Scientist: The target is ferrous iron transport protein A from Bacillaceae: MELTVGQRLKINRVEDGNRMLKRRLLDFGLIEGAVITIQQILPFGGPLILEYEGTTIGMRQSDIKILHMESI

The starting binder is a nanobody, numbered sequentially along its chain: EVQLLESGGGLVQPGGSLRLSCAASGRTYSILAIGWFRQAPGKGREFVATIFLRSGSTYYGDSVKGRFTISRDNSKNTAYLQMNSLRAEDTAVYYCAAAVIEGGGGSYLYRYAYWGQGTQVTVSS

Folding the sequences together gives this model.
């Protein structure tokens, strides 16, 4: 799934495998049912910036792949 | 534990320049990155730029790339946003924000948790 700035996505499932990342996502509320907005996709290995429930979150673009999401 | 104070906003003509400053105090050794965000009336908050303080790596939103430059002076715990070639659509309240190191999470998932009060930038003839 290719991400686009401004896109609203609903998280359907979080993959197992990276326990620390999954724990941090849980702590931030980025779990099944959460809706996020892609605020910026930064080039050359830069972060992904997203909005969730009024908070601004940065993450590695490679890490978003553990979130299975659908566009809404 | 981290306080941020913005300065440098004001009224400027199209094509003009302004330099915003974001002075950090408190537990500044824990700051991973400083970013600038802006919010125009009736719009959502928009990412402008961020700088990672240790590496010096910088990243810019598409709407400002080539016109704005983020920089830092670590001795003063201050980040700067040089805004050139300003346009009417740059009119907004500009906020600086700090992402801090949280436990073992490191830099791969982080929250911009500390925010300044905002400084108004108005681009008008």
């Amino acid at each position: 799934m290719e991400l686009t700035v401004g896109q609203r996505l609903k998280i359907n499932r979080v993959e197992d495998g990276n326990r620390m990342l999954k724990r941090r996502l849980l702590d931030f509320g980025l779990i099944e049912g959460a809706v996020i907005t892609i605020q910026q996709i930064l080039p050359f290995g830069g972060p992904l910036i997203l909005e969730y429930e009024g908070t601004t979150i940065g993450m590695r673009q490679s890490d978003i792949k553990i979130l299975h999401m659908e566009s809404i | 534990e981290v306080q941020l104070l913005e300065s440098g906003g004001g009224l400027v003509q199209p094509g003009g320049s302004l330099r915003l400053s974001c002075a950090a105090s408190g537990r500044t050794y824990s700051i991973l990155a400083i970013g600038w965000f802006r919010q125009a009336p009736g719009k959502g908050r928009e990412f402008v730029a961020t700088i990672f303080l240790r590496s010096g790596s910088t990243y810019y939103g598409d709407s400002v790339k080539g016109r704005f430059t983020i920089s830092r002076d670590n001795s003063k715990n201050t980040a700067y946003l040089q805004m050139n070639s300003l346009r009417a659509e740059d009119t907004a309240v500009y906020y600086c924000a700090a992402a801090v190191i949280e436990g073992g999470g490191g830099s791969y998932l982080y929250r911009y948790a500390y925010w300044g009060q905002g400084t108004q930038v108005t681009v008008s003839s």

Where do they meet?

Colleague: The binder's CDR3 loop runs along a target strand, with Y108, Y110 and Y112 pairing backbone to backbone with target R60, G58 and T56. Binder L109 and R111 lean on a neighbouring helix, while CDR2 and framework aromatics cover the surface around target L42, P47 and I49. Nothing here is measured: every structure and outcome is a computed prediction.

Scientist: The first trial is G104S, at a CDR3 glycine that grazes target M20. Does it damage the interface?

Colleague: No, predicted binding holds. The serine brushes target R24 instead, and small gains and losses elsewhere seem to cancel. The starting design remains the incumbent, the best so far.

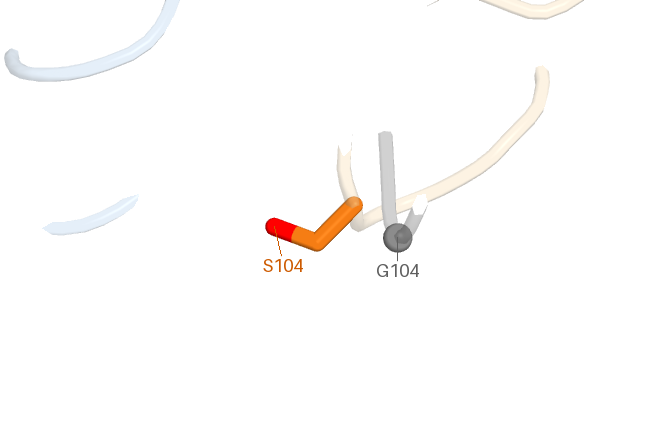
G104S is shown with no target residue near enough to draw; close-ups use gray for old side chains, orange for new ones and blue for the target. Dashes in these pictures mark polar contacts in a single prediction; only those that persist from model to model count as bonds in the text.

Scientist: Binder Y59 rests on target L42, G46 and P47, and binder Y110 on G58. Binder E102 skims target R24 and F28, as G104 does M20. Is Y59W+E102Q+G104N+Y110L likely to be stickier?

Colleague: No, it is predicted to be far less sticky, with no reliable pose. Replacing the two interface tyrosines is a plausible cause, but no mutation is isolated.

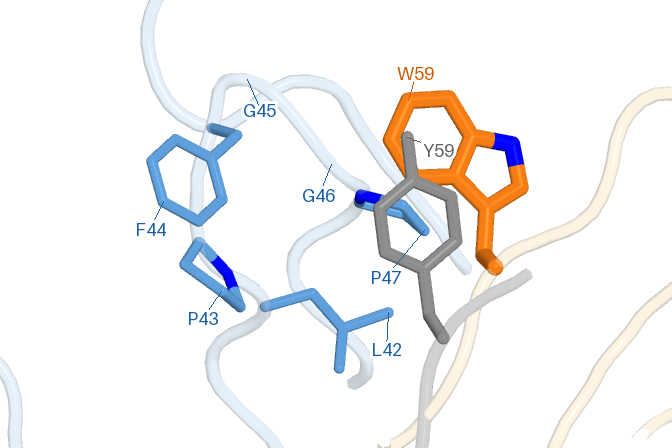
Y59W is shown with target L42 through P47.

Scientist: Binder G105 grazes target R24, G106 has no steady partner, and Y108 and Y112 lie against target R60 and T56. Sort G105D+G106D+Y108S+Y112F: stronger binder, weaker binder or no change?

Colleague: Stronger, by prediction, and it becomes the incumbent. S108 and F112 preserve the backbone pairing, and S108 adds a hydrogen bond to target D63. D105 has no steady contact and D106 only brushes target R24, though negative charge may suit the nearby arginines. The credit belongs to the set.

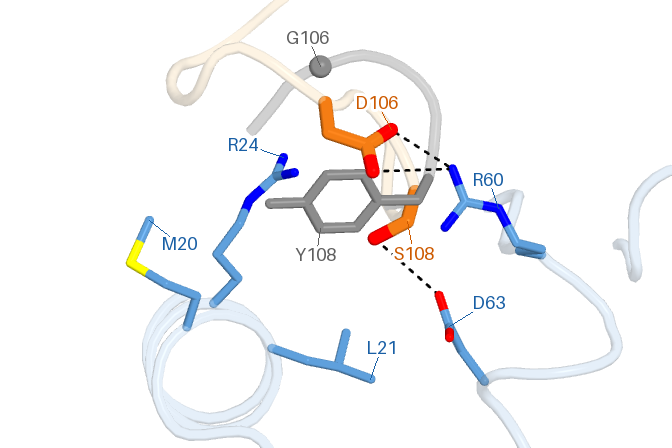
Y108S+G106D is shown with target R24, R60 and D63.

Scientist: Binder L109 nestles among target R24, L25, F28 and M59, and F112 covers target T56. How would you characterise L109D+F112T?

Colleague: Severely impaired binding is predicted, and the pose is uncertain. Burying a carboxylate in that greasy patch is probably costly, and threonine may be too small to replace the ring.

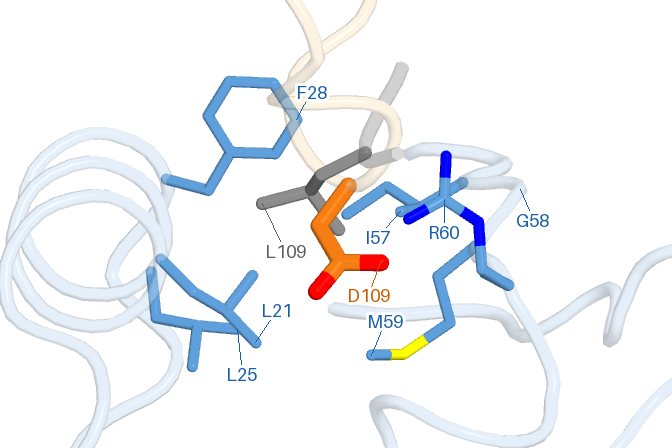
L109D is overlaid on the earlier pose, with target L21, L25, F28 and M59.

Scientist: Binder A33, in CDR1, has no lasting target contact. Does A33V bind more tightly than the incumbent?

Colleague: Yes, it is predicted to, and it carries forward. Valine makes no steady contact either, but binder F47 regains target I49, lost in the third trial, and binder Y59 reaches target G45. The extra bulk may act indirectly, by settling the binding face.

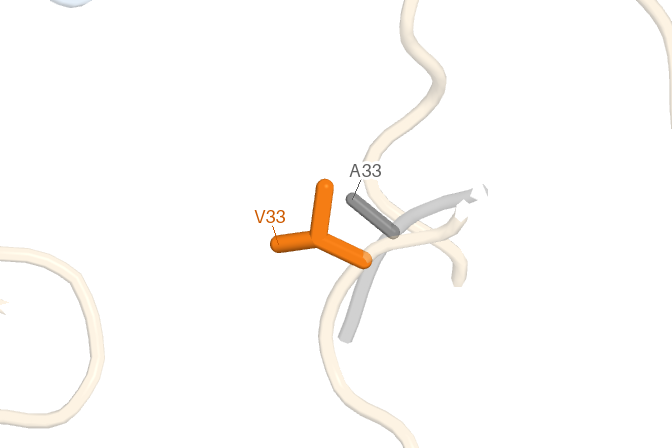
A33V is shown with no target residue close enough to draw.

Scientist: Binder Y59 now spans target L42 and G45 through P47, while L109 meets target L21, R24, L25, F28 and M59. Does Y59H+L109Y damage the interface?

Colleague: Yes, predicted binding suffers greatly, and no dependable pose emerges. Tyrosine may be too large for the leucine's niche, or the smaller, more polar histidine may cover its patch poorly.

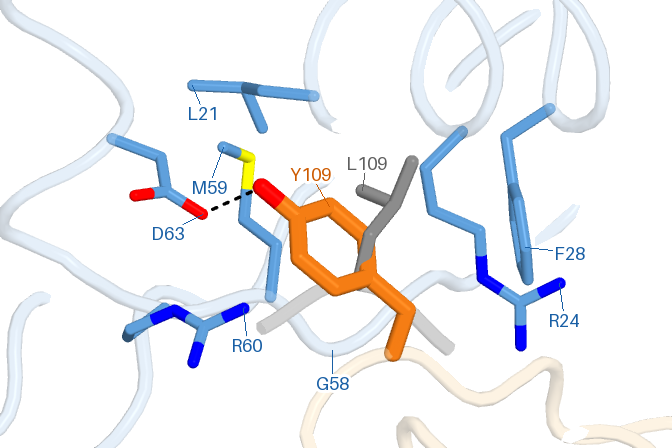
L109Y is shown with target L21, R24, F28 and M59.

Scientist: Binder F112 pairs with the backbone of target T56 and lays its ring on that residue. Is F112K likely to be stickier?

Colleague: No, far less sticky in the prediction, with no trustworthy placement. This single mutation shows that the side chain matters. Lysine has the same backbone groups, so the likely problem is trading a flat, nonpolar ring for a flexible, charged chain.

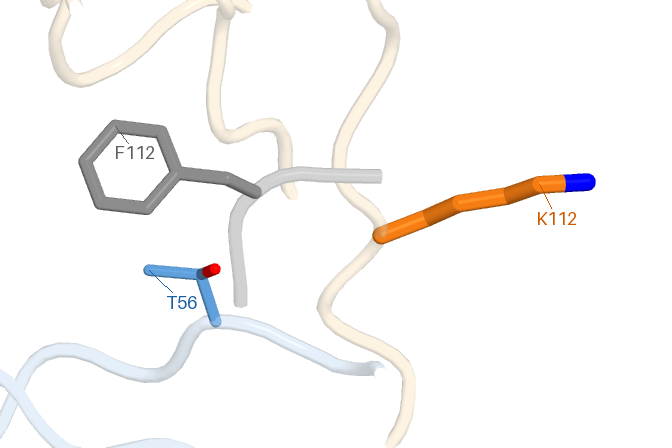
F112K is overlaid on the earlier pose beside target T56.

Scientist: In the incumbent, F52 touches target P47, D105 now forms a salt bridge with target R60, D106 skims target R24, and Y110 pairs with target G58. Is F52Y+D105Y+D106Y+Y110L stronger, weaker or unchanged?

Colleague: Much weaker, as modelled, and without a settled pose. Y110L recurs from the second trial, which casts suspicion on it, but removing both acidic side chains could also contribute.

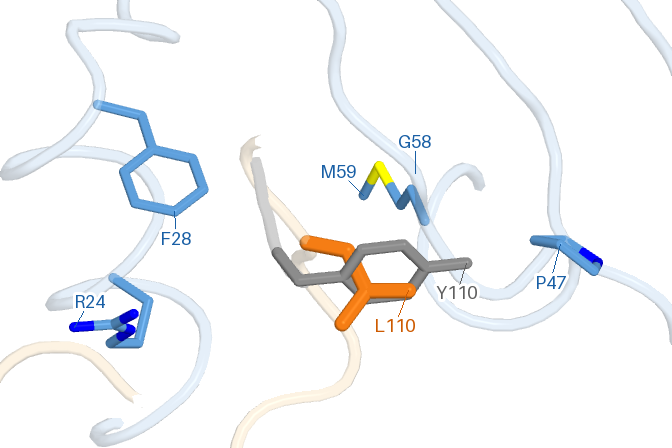
Y110L is shown with target R24, F28, P47, G58 and M59.

Scientist: Binder E102 leans on target F28, S107 hydrogen-bonds to target R60, S108 to target R60 and D63, and Y110 to target G58. Characterise E102L+S107V+S108G+Y110S.

Colleague: Computed binding is heavily impaired, with no clear pose to inspect. Glycine may loosen the paired backbone, and serine offers much less packing surface than Y110, but these effects cannot be separated.

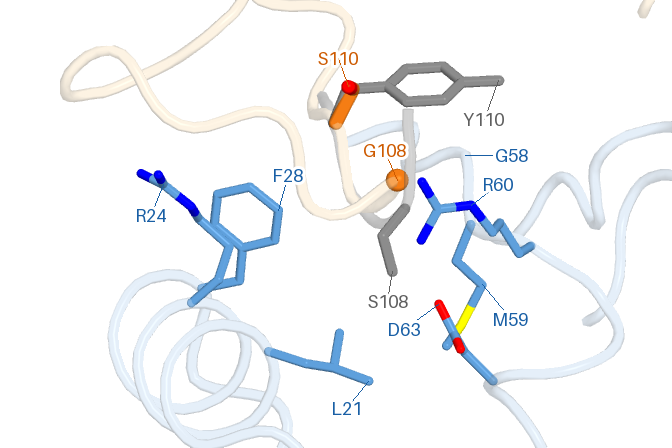
S108G+Y110S is shown with target G58, M59, R60 and D63.

Scientist: Take just those serines, with their bonds to target R60 and D63. Does S107V+S108Y bind more tightly than the incumbent?

Colleague: No, predicted binding is essentially unchanged, so the serines stay. V107 has no steady contact, while Y108 keeps the backbone bond and lies against target R60. The bond to target D63 goes, as do binder D105's salt bridge and L109's contact with target M59. Either those contacts are dispensable or the tyrosine's packing compensates.

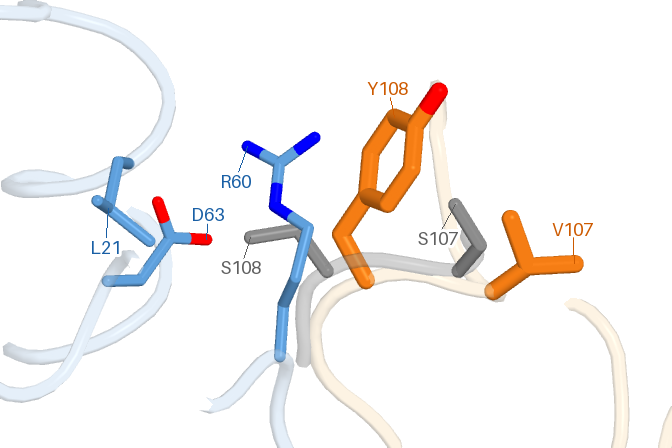
S107V+S108Y is shown with target L21, R60 and D63.

Scientist: Binder G103 grazes target R24, D105 and S107 engage target R60, and R111 rests on target F28 and T55. Does G103Y+D105Q+S107Y+R111W harm the interface?

Colleague: Yes, binding is expected to suffer badly. Yet W111 keeps the arginine's partners, Q105 hydrogen-bonds to target R24, and some packing is gained elsewhere. Neither tyrosine finds a steady partner. Losing the links to target R60 may matter, but the previous trial tolerates that, so the contacts do not explain this drop.

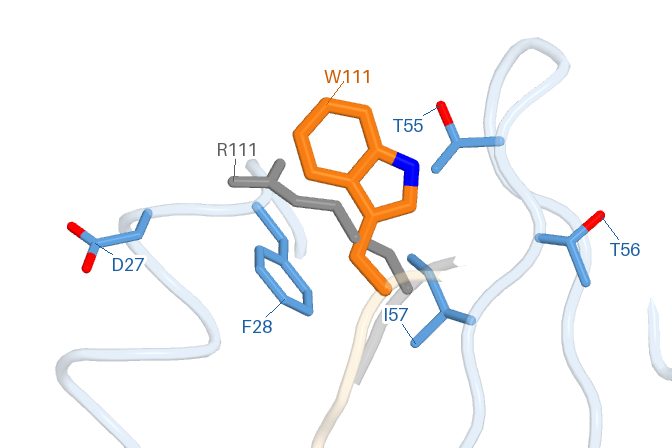
R111W is shown with target D27, F28, T55, T56 and I57.

Scientist: Binder Y110 and F112 lie along target G58 and T56. Would Y110Q+F112T make the binder stickier?

Colleague: No, the prediction is far less sticky, with the pose unresolved. Both rings give way to smaller polar groups, which probably removes packing that supports the backbone pairing.

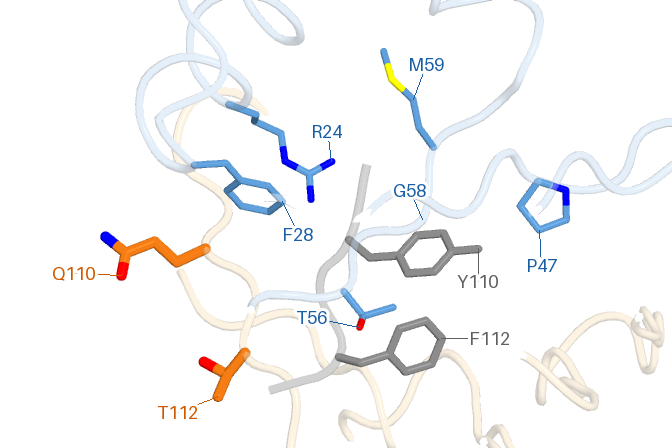
Y110Q+F112T is overlaid on the earlier pose, with target F28, P47, T56 and G58.

Scientist: Binder D105 and D106 sit by target R60 and R24, S108 bonds to target R60 and D63, and F112 covers target T56. Where does D105S+D106E+S108Y+F112G fall: stronger, weaker or no change?

Colleague: A far weaker binder is predicted, without a credible pose. Tyrosine at 108 is tolerated in other designs, so I suspect F112G, which removes the ring and frees the backbone. The other mutations may share the blame.

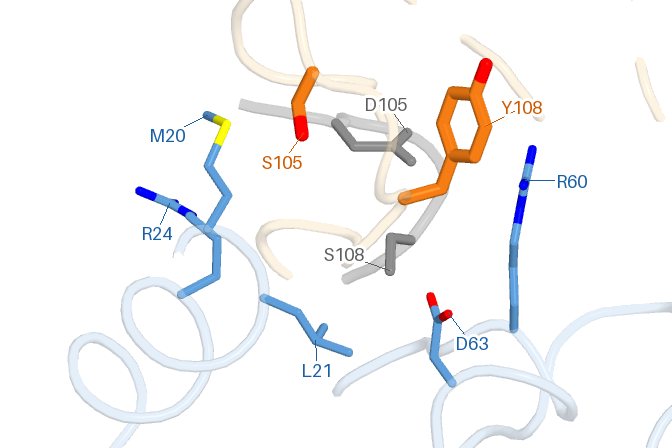
D105S+S108Y is shown with target M20, L21, R24, R60 and D63.

Scientist: Binder L109 fills the niche between the target helix and M59, and makes a backbone hydrogen bond with target R24. Characterise L109V.

Colleague: Binding is about unchanged in the model, and the incumbent keeps leucine. Valine still reaches target L21, R24, F28 and M59, but loses L25 and the hydrogen bond. A smaller aliphatic group apparently covers enough of this nonpolar patch.

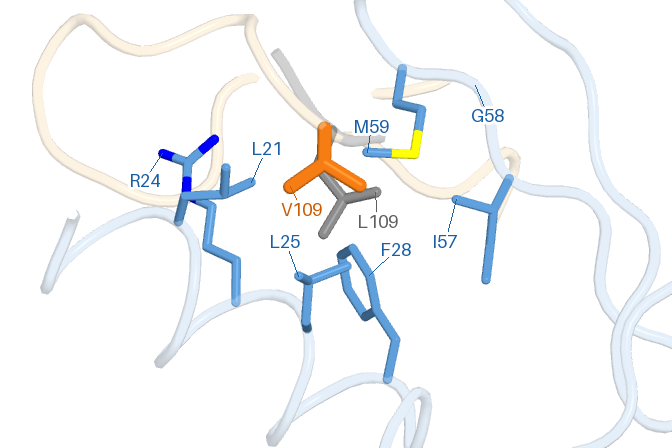
L109V is shown with target L21, R24, L25, F28 and M59.

Scientist: Binder F52 sits against target P47, and Y110 against target G58. Does F52L+Y110K bind more tightly?

Colleague: No, predicted binding is far weaker, and the binder has no convincing placement. Aromatic rings often stack well on proline and on glycine's exposed backbone, so either loss could hurt, as could the added charge.

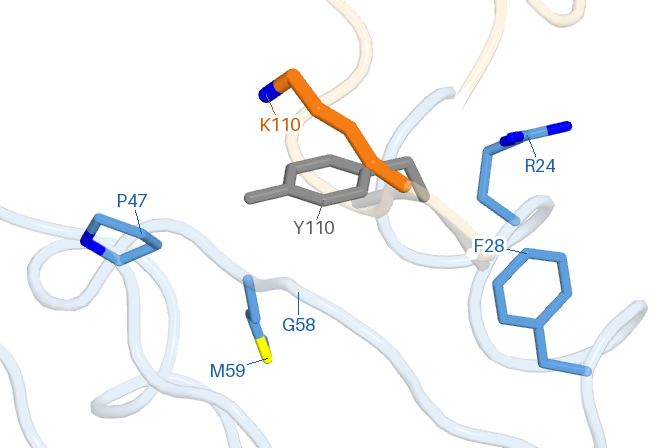
Y110K is shown with target R24, F28, P47, G58 and M59.

Scientist: In CDR2, T50 has no steady contact, while Y59 covers target L42, G45, G46 and P47. Does T50W+Y59Q damage the interface?

Colleague: Yes, modelled binding suffers sharply. W50 reaches target P47 and I49, but Q59 retains only P47. Binder F52 loses target P47, binder R45 its bond to target Q39, and D105 its salt bridge. The tryptophan may crowd its neighbours while glutamine leaves the target loop uncovered.

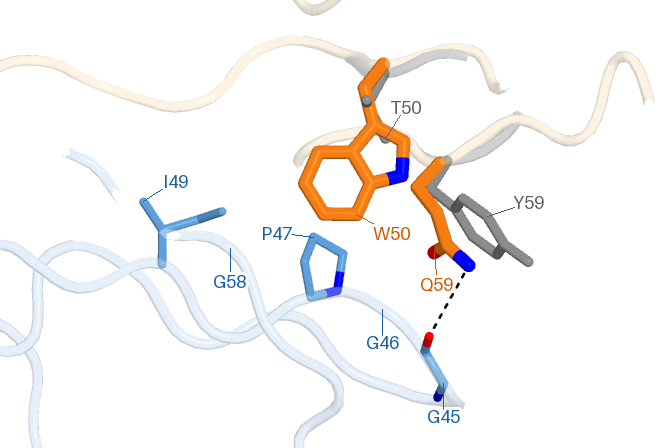
T50W+Y59Q is shown with the old binder overlaid on the new pose, beside target G45, G46, P47 and I49.

Scientist: Back at binder F112, on target T56, is F112W likely to be stickier?

Colleague: No, it is predicted to be much the same, so phenylalanine stays. Tryptophan keeps the T56 contacts and adds target I57. Binder D106 gains a salt bridge to target R24, while Y59 loses target G45. The position seems to want an aromatic ring, with no clear reward for a larger one.

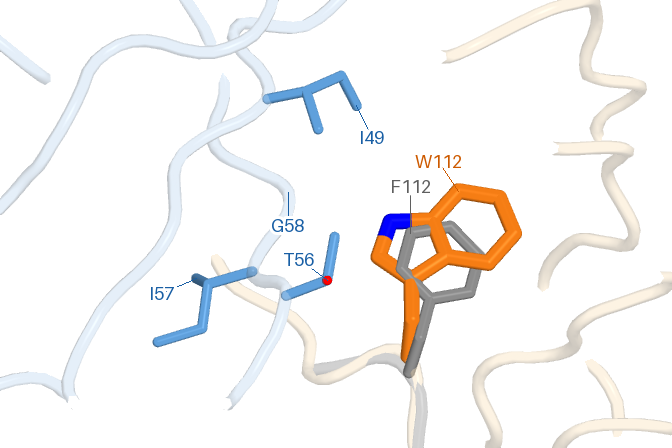
F112W is shown with target I49, T56, I57 and G58.

Scientist: Binder F52 rests on target P47, and S107 hydrogen-bonds to target R60. Sort F52Y+S107Y: stronger, weaker or no change?

Colleague: Stronger, according to the prediction, and it becomes the incumbent. Y52 keeps a ring on target P47, while Y107 gives up the hydrogen bond and merely brushes target R60. These contacts do not account for the gain, and neither mutation is tested alone. Each also appears in a much poorer combination, so a failed set need not condemn all its members.

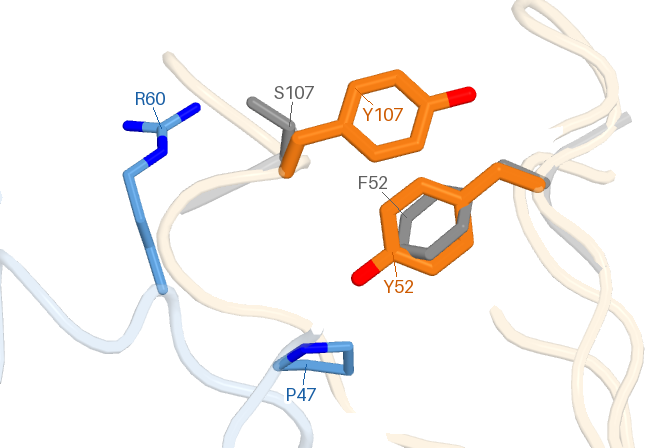
F52Y+S107Y is shown with target P47 and R60.

Scientist: Which design is best overall?

Colleague: That incumbent, carrying A33V+F52Y+G105D+G106D+S107Y+Y108S+Y112F. It is predicted to be far better than the start, with a confidently modelled interface. Its sequence is: EVQLLESGGGLVQPGGSLRLSCAASGRTYSILVIGWFRQAPGKGREFVATIYLRSGSTYYGDSVKGRFTISRDNSKNTAYLQMNSLRAEDTAVYYCAAAVIEGGDDYSLYRFAYWGQGTQVTVSS

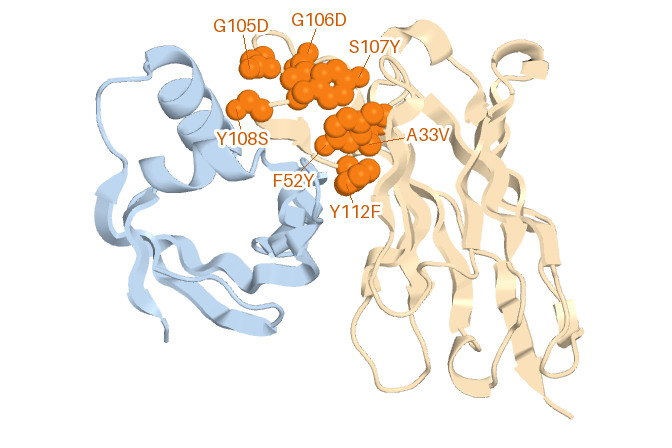
The final complex has the target in pale blue and the binder in pale orange, with side chains that differ from the start as orange spheres.

Scientist: What does this target want from a binder?

Colleague: The predictions favor a CDR3 whose backbone pairs with target T56, G58 and R60, supported by suitable side chains. That means an aromatic at binder 112, and leucine or valine at 109 against the target helix. They also favor keeping Y110: every variant replacing it fares far worse, although each carries other mutations. Position 108 accepts serine or tyrosine, with serine reaching target D63.

Beyond CDR3, the favored binder keeps phenylalanine or tyrosine at 52 and tyrosine at 59 around target P47, with valine at 33 apparently helping indirectly. Framework F37, R45, F47 and W115 complete the face against the target strands. Aspartates at binder 105 and 106 belong to a favored set, though their salt bridges come and go.

The clearest thing to avoid is lysine at 112. Combined mutations also argue against other nonaromatic residues there, aspartate or tyrosine at 109, tryptophan at 50 or 111, and replacing Y59. An added contact alone does not ensure better predicted binding.